Scientist: The target is a DUF4160 domain-containing protein from Cytophagales: MFSSFDGIRIYIYPRDHNPPHFHVYYAEYEALIDIRTLEIIAGNLPGKQAKRVQKWAILLQDELLNEFIRLQQP

The starting antibody Fv is: VH: EVQLVESGAEVVKPGASVKMSCKASGYTFTDSIMHWIKQTPGQGLEWIGAIAPEFDVTSYTQKFKVKATLTSDKSSSTAYMQLSSLTSEDSAVYFCARSEILKRGALDYWGQGTSVTVSS VL: DIVMTQSPASLTVSLGQRATISCRASKSFSDYYDNLMHWYQQRPGQPPKLLIYLVSNLYSGVPARFNGSGSGTDFTLNIHPVEEEDAATYYCQHSLFGKLTFGSGTKLEIK

Here is the predicted structure of the unmutated complex.
């Protein structure tokens, strides 16, 4: 788990596909968010939680990308 | 009307610290990112860093990671920057400016600037 | 890590003529990231003002004589026709992964 806040859980997995992304879990919802654009590329989230994730991630894009790249390496 | 009002000019001695403020009004403080920019007289603009007030997440240019500390107070809609271990190279005008997430780092409103003078 | 090189450093233009200011990025990433490019005007004694965001979008209240264009590593601000009030310093600025980098600035003078 990379982070969690307000019932939102953020995961970055090893051996995952491109483009670089992170997984978001909130209640019954699951979404994949592109690290570069911060847009949902798969799944869905309620609009409020999607906006909160974007606000959280906007200053952490470097950190998120570095962690994604690190986890894809052997 | 969006407004960013910065604290007044500072004259300080080398080695001291200074903490300046940027009070926001006319928008929801936690919906935007607050940035800090240094301008040396007669020179260009240098990005120091930014804070996301909703989460207290910060980002800095490597050069300023030790020099600057960004904080905010959501209850007063005020962002703060503290500069430590001041030298003459820190004498500058410091602006706060906001960005909306949809405009991807465009700084649409700026404060008037806080002048800091470090003198012996 | 991106360096923004702005040219010329200063420019003198007659009223009604065209001013052209260039901004070059040291790296290119993708169309999405390259286009996080913005332009500002700063008059003496004032804070900068946003003119153009995302390469070519005029910010609210900015006159149509301002025009932004470019892609990849090369971006341009055009002012046509130039008016007396346009005397100022202009900055480009790129945003990458939540970090901002400004160009060195171009001073525009009107003769």
């Amino acid at each position: 788990m990379f982070s969690s806040f307000d019932g939102i859980r953020i995961y970055i997995y090893p051996r995952d596909h491109n483009p670089p992304h992170f997984h978001v879990y909130y209640a019954e919802y699951e979404a994949l968010i592109d690290i570069r654009t911060l847009e949902i590329i798969a799944g869905n989230l309620p609009g409020k939680q999607a906006k909160r994730v974007q606000k959280w991630a906007i200053l952490l894009q470097d950190e998120l990308l570095n962690e994604f790249i690190r986890l894809q390496q052997p | 009307e969006v407004q960013l009002v910065e604290s007044g000019a500072e004259v300080v001695k080398p080695g001291a610290s200074v903490k300046m403020s940027c009070k926001a009004s006319g928008y929801t403080f936690t919906d935007s990112i607050m940035h800090w920019i240094k301008q040396t007289p007669g020179q260009g603009l240098e990005w120091i860093g930014a804070i996301a007030p909703e989460f207290d997440v910060t980002s800095y240019t490597q050069k300023f990671k030790v020099k600057a500390t960004l904080t905010s107070d959501k209850s007063s809609s005020t962002a703060y920057m503290q500069l430590s271990s001041l030298t003459s190279e820190d004498s500058a005008v410091y602006f706060c400016a906001r960005s909306e997430i949809l405009k991807r780092g465009a700084l649409d409103y700026w404060g008037q600037g806080t002048s800091v003078t470090v003198s012996s | 890590d991106i360096v923004m090189t702005q040219s010329p450093a200063s420019l003198t233009v007659s009223l009604g003529q065209r001013a052209t200011i260039s901004c070059r990025a040291s790296k290119s990433f993708s169309d999405y990231y390259d286009n996080l490019m913005h332009w500002y005007q700063q008059r003496p004694g004032q804070p900068p003002k946003l003119l153009i965001y995302l390469v070519s979008n005029l910010y609210s209240g900015v006159p149509a004589r301002f025009n932004g264009s470019g892609s990849g590593t090369d971006f341009t601000l055009n002012i046509h026709p130039v008016e007396e009030e346009d005397a100022a310093t202009y900055y480009c600025q790129h945003s990458l992964f939540g970090k901002l980098t400004f160009g060195s600035g171009t001073k525009l003078e009107i003769k």

Colleague: Every structure and binding outcome here is computed rather than measured.

Scientist: Numbering each chain sequentially, with H: for heavy, L: for light and no prefix for the target, what does H:T30V + L:F97Y do?

Colleague: It scores about level with the start, which remains our reference, the best design so far. H:30 in CDR-H1 only grazes K55, whether it is threonine or valine. In CDR-L3, L:F97 rests against Q61, D62 and L65, and tyrosine keeps D62 and L65 but loses Q61.

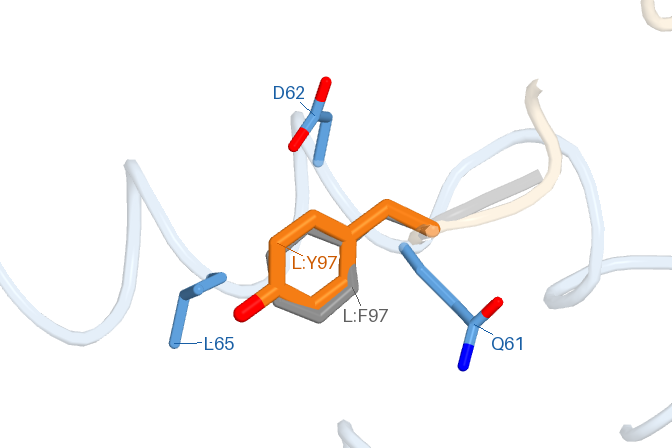
L:F97Y beside Q61, D62 and L65, with the old side chain gray, the new one orange and target residues blue. These views use one predicted model apiece and draw its polar contacts as dashes; the text goes by what most predictions agree on, which may be fewer bonds.

Scientist: What about L:D34R?

Colleague: The modelled interaction gets stronger, and this becomes the reference. Neither side chain at this CDR-L1 position makes a steady target contact in this comparison, so the contacts don't explain the gain. Reversing the charge may alter longer-range electrostatics.

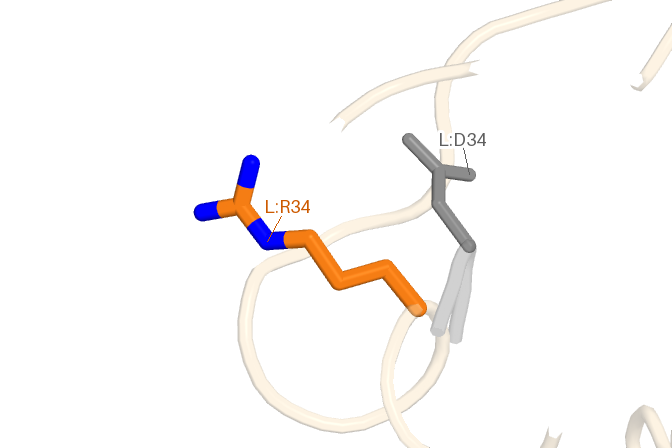
L:D34R, with no target residue near enough to draw.

Scientist: How does H:F55I fare?

Colleague: It scores far below the reference. H:F55 in CDR-H2 nestles against F5, R52, K55 and W56. Isoleucine loses R52, while H:I33 and H:A50 come away from L59, although new contacts form elsewhere, including H:V57 against L59. A broad aromatic ring probably fits this patch of rings and long basic side chains better than a smaller, branched group.

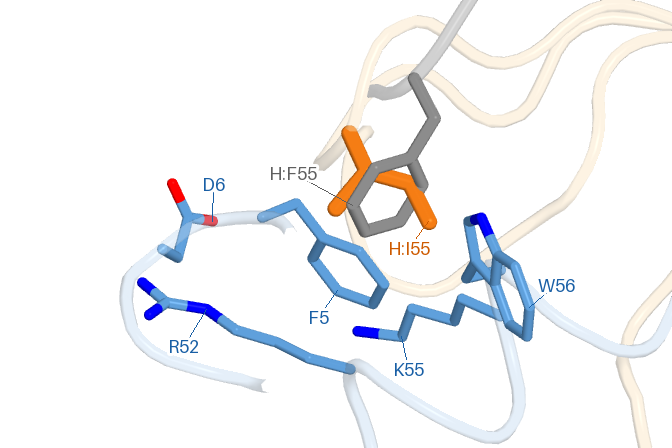
H:F55I with target residues F5, D6, R52, K55 and W56.

Scientist: And H:D31Y + H:F55L?

Colleague: The modelled interaction gets much weaker. H:D31 in CDR-H1 forms a salt bridge with K55, which the uncharged tyrosine merely brushes. Leucine at H:55 still meets F5 and W56 but gives up R52 and K55. Both mutations remove contacts with the same basic stretch of helix, and either could contribute to the drop.

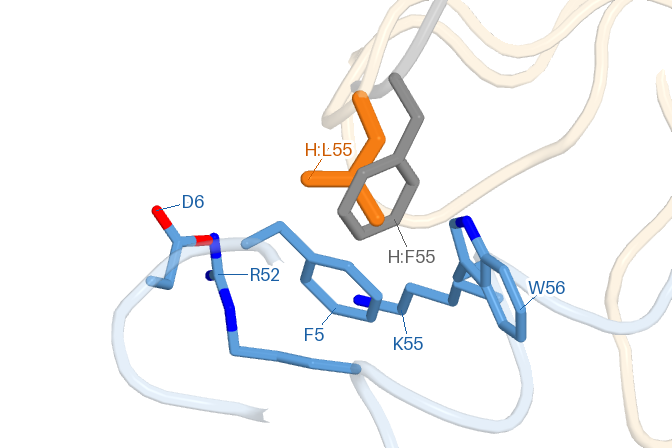
H:F55L with target residues F5, D6, R52, K55 and W56.

Scientist: What happens with L:D31E + L:F97M?

Colleague: This design scores above the reference and replaces it. L:31 in CDR-L1 has no steady target contact with either acid. Methionine at L:97 lies against R36, Q61, D62 and L65, as phenylalanine does in the outgoing reference. Nearby, L:Y32 gains contact with R36, while L:Y33 loses its hydrogen bond to the R36 backbone. Flexible methionine may fit more comfortably, but neither mutation can be credited alone.

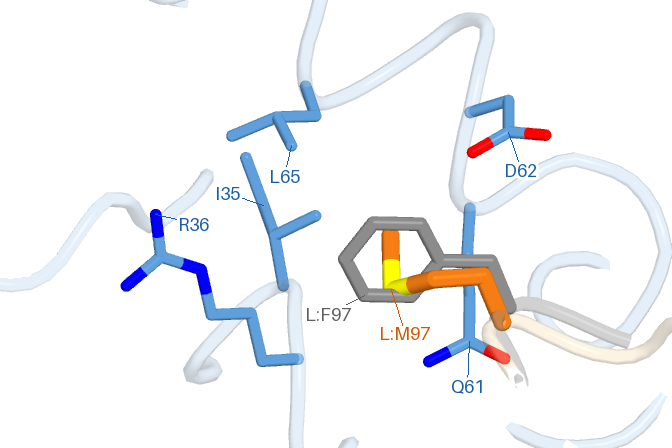
L:F97M among target residues I35, R36, Q61, D62 and L65.

Scientist: What does H:A50P + H:I101D give?

Colleague: A much weaker modelled interaction. H:I101 in CDR-H3 leans on K55 and I58, whereas aspartate holds no steady contact, despite the nearby lysine. H:50 in CDR-H2 touches L59 before and after. Losing the hydrophobic contact at H:101 is a plausible cause, though proline could also strain the backbone.

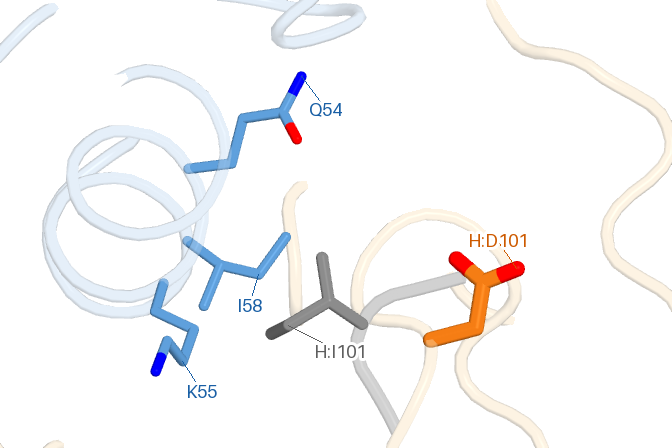
H:I101D near target residues Q54, K55 and I58.

Scientist: How about H:E54Y + H:I101Y?

Colleague: That scores below the reference. H:E54 in CDR-H2 forms salt bridges with R52 and K55. Tyrosine there lies against R52 and hydrogen-bonds to it, but cannot pair charges. At H:101, tyrosine preserves the contacts with K55 and I58. The missing salt bridges seem the likelier cost, although the extra bulk at H:101 may matter too.

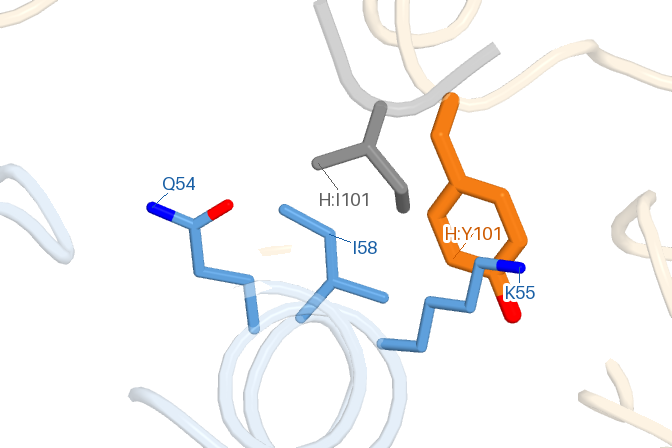
H:I101Y near target residues Q54, K55 and I58.

Scientist: Where does H:F55L + H:I101G land?

Colleague: Far below the reference. Leucine again keeps F5 and W56 while losing R52 and K55. Glycine has no side chain to replace the contacts of H:I101 with K55 and I58. Lysine and arginine offer long hydrocarbon stems as well as charges, and this design probably leaves too much of that surface uncovered.

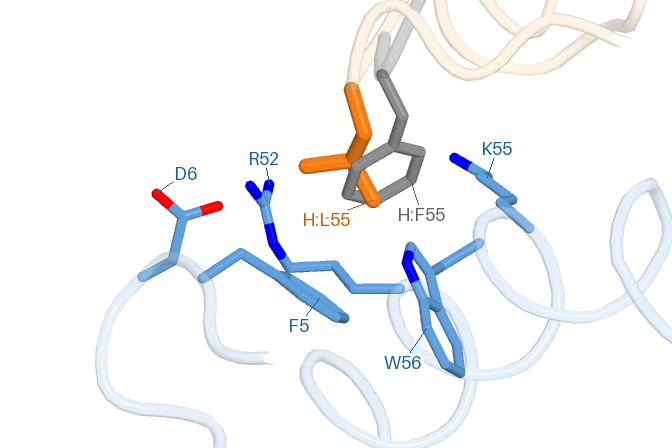
H:F55L beside target residues F5, D6, R52, K55 and W56.

Scientist: What is the result for H:D31F + L:S30E?

Colleague: The modelled interaction weakens. Phenylalanine at H:31 trades the salt bridge with K55 for a glancing touch. In CDR-L1, L:30 goes from no steady contact to lying against R36 and forming a salt bridge with it. The new charge pair may be worth less than the lost one, though the mutations aren't separated here.

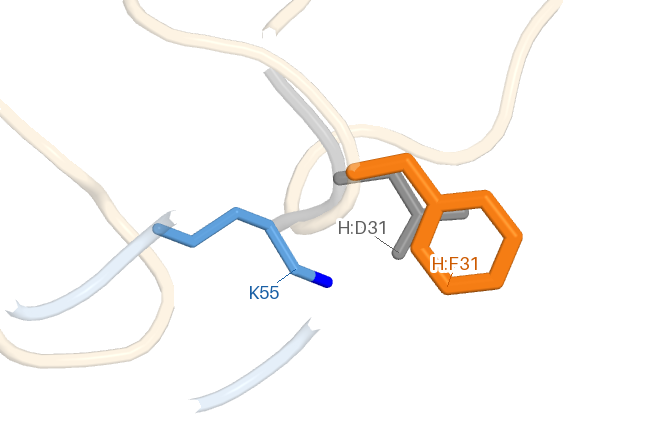
H:D31F next to target residue K55.

Scientist: And H:A52M + L:M97V?

Colleague: It scores below the reference. The shorter valine at L:97 retains Q61 and D62 but no longer reaches R36 or L65. In CDR-H2, H:A52 only skims K55 and L59, while methionine presses against K55. Meanwhile, the salt bridge between H:E54 and K55 gives way to simple packing. Either the reduced reach or the disturbed charge pair could be responsible.

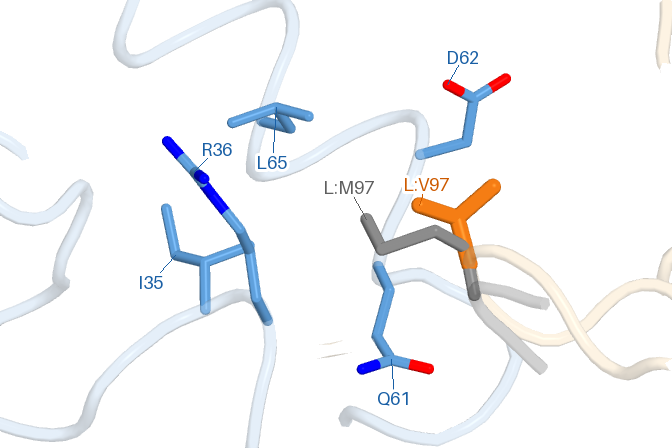
L:M97V among target residues I35, R36, Q61, D62 and L65.

Scientist: What comes of H:T30Q + L:Y32I?

Colleague: The modelled interaction is essentially unchanged, and the reference stays. Glutamine at H:30 grazes K55 just as threonine does. Isoleucine at L:32 in CDR-L1 sits against the target loop at R36 and T37, like the tyrosine it replaces. That suggests the aromatic ring is dispensable there.

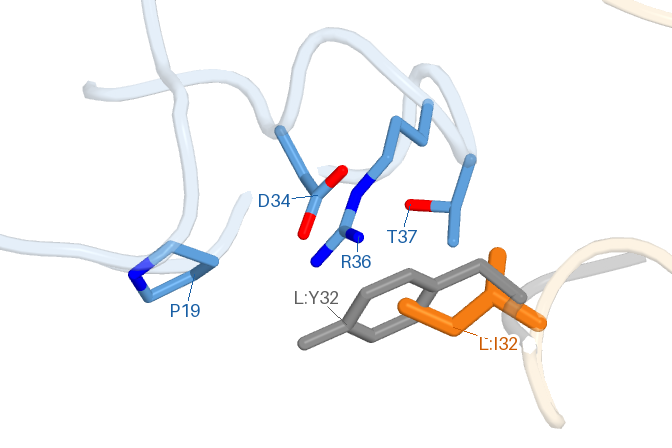
L:Y32I with target residues P19, D34, R36 and T37.

Scientist: How does H:V57S compare?

Colleague: It falls far below the reference. H:V57 in CDR-H2 rests on L60, but serine makes only faint contact with L59 and L60. A new contact between H:A52 and L59 doesn't make up for it. This mutation stands alone, so the loss belongs to it, probably because a small polar side chain is a poor partner for leucines.

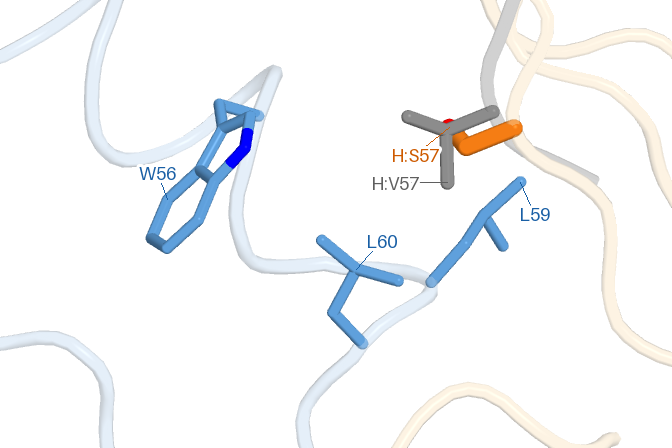
H:V57S near target residues W56, L59 and L60.

Scientist: What about H:L102D + L:Y32G?

Colleague: The modelled interaction gets stronger, and both mutations enter the reference. H:102 in CDR-H3 has no steady target contact as leucine or aspartate. Glycine at L:32 nearly lets go of R36 and T37, while H:I101 gains contact with K51. The contacts explain this only partly. Aspartate might complement the basic helix from a distance, or glycine might let the binder settle differently.

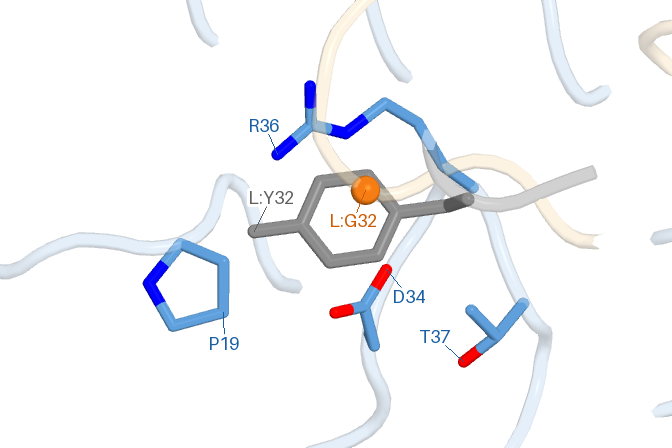
L:Y32G with target residues P19, D34, R36 and T37.

Scientist: What does H:F55D + H:D102Y do?

Colleague: It scores below the reference. Aspartate at H:55 forms a salt bridge with R52 but gives up the ring's packing against F5, R52, K55 and W56. H:102 still has no steady contact, and H:I101 loses K51 and I58. The drop is milder than in the other H:55 designs, perhaps because the charge pair partly compensates, though the reference and accompanying mutation also differ.

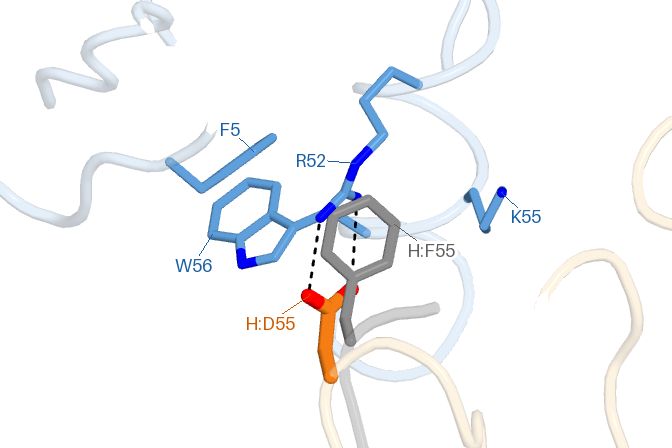
H:F55D with target residues F5, R52, K55 and W56.

Scientist: How does L:G32S + L:G98P turn out?

Colleague: The modelled interaction gets weaker. Serine at L:32 firms up the contact with T37. In CDR-L3, L:G98 makes a backbone hydrogen bond to Q61, which proline exchanges for contact with L59. L:M97 also loses L65, and H:I101 loses K51 and Q54. Proline lacks an amide hydrogen and restricts the backbone, so it may be the cause, but the serine can't be excluded.

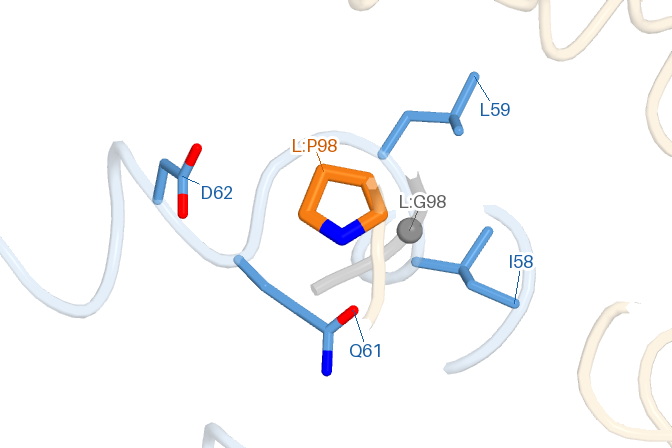
L:G98P near target residues I58, L59, Q61 and D62.

Scientist: And H:A50M + H:I101Q?

Colleague: That design scores far below the reference, and the binder shifts on the target. H:50 still touches L59. Glutamine at H:101 keeps K55 and I58 and hydrogen-bonds to the K55 backbone, but loses K51 and Q54. H:D31 loses its salt bridge, H:I33 leaves I58, and H:S59 swaps L59 for a hydrogen bond to E63. A bulkier H:50 or a more polar H:101 could drive the rearrangement.

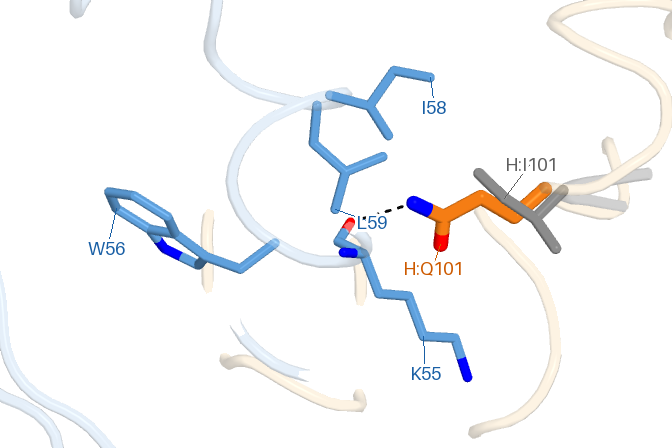
H:I101Q with target residues K55, W56, I58 and L59, the old binder overlaid on the new pose.

Scientist: Which design is best overall?

Colleague: The one carrying H:L102D + L:D31E + L:Y32G + L:D34R + L:F97M. It scores far above the start, and its interface is predicted with confidence. Its sequence is: VH: EVQLVESGAEVVKPGASVKMSCKASGYTFTDSIMHWIKQTPGQGLEWIGAIAPEFDVTSYTQKFKVKATLTSDKSSSTAYMQLSSLTSEDSAVYFCARSEIDKRGALDYWGQGTSVTVSS VL: DIVMTQSPASLTVSLGQRATISCRASKSFSEGYRNLMHWYQQRPGQPPKLLIYLVSNLYSGVPARFNGSGSGTDFTLNIHPVEEEDAATYYCQHSLMGKLTFGSGTKLEIK

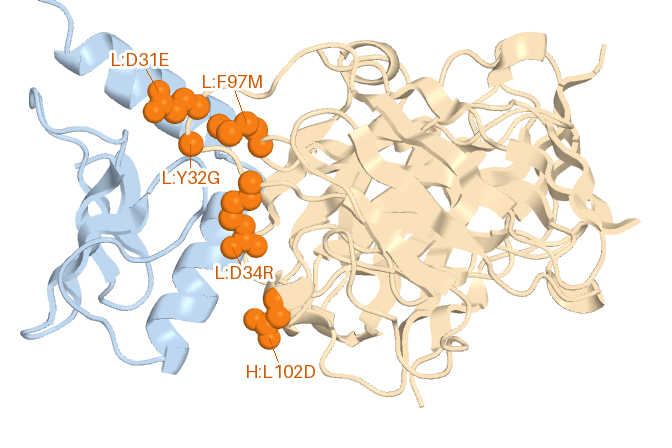
The final complex, with the target pale blue, the binder pale orange and side chains that differ from the start as orange spheres.

Scientist: So what does this target want from a binder?

Colleague: The predictions favor hydrophobic contact bordered by complementary charges. On the heavy chain, that means phenylalanine at H:55 against F5, R52, K55 and W56, valine at H:57 against L60, and isoleucine at H:101 along K51, Q54, K55 and I58. H:I33 and a small H:A50 cover L59, while acids at H:31 and H:54 pair with K55, the latter also with R52.

On the light chain, they favor a long side chain such as methionine at L:97, spanning R36, Q61, D62 and L65, and glycine at L:98, whose backbone bonds to Q61. In the final model, L:R34 forms a salt bridge with E39, a contact absent when the mutation first appears. L:K99 pairs with D62, and H:R104 hydrogen-bonds to the T37 backbone.

H:30 and L:32 appear tolerant, and every improving design includes a mutation at a position without steady contact at that stage, so the rim is worth exploring. The predictions argue against replacing the H:55 ring or putting serine at H:57. On the less direct evidence of paired mutations, they also disfavor aromatics in place of the acids at H:31 and H:54, a tiny or polar H:101, a short L:97 and proline at L:98.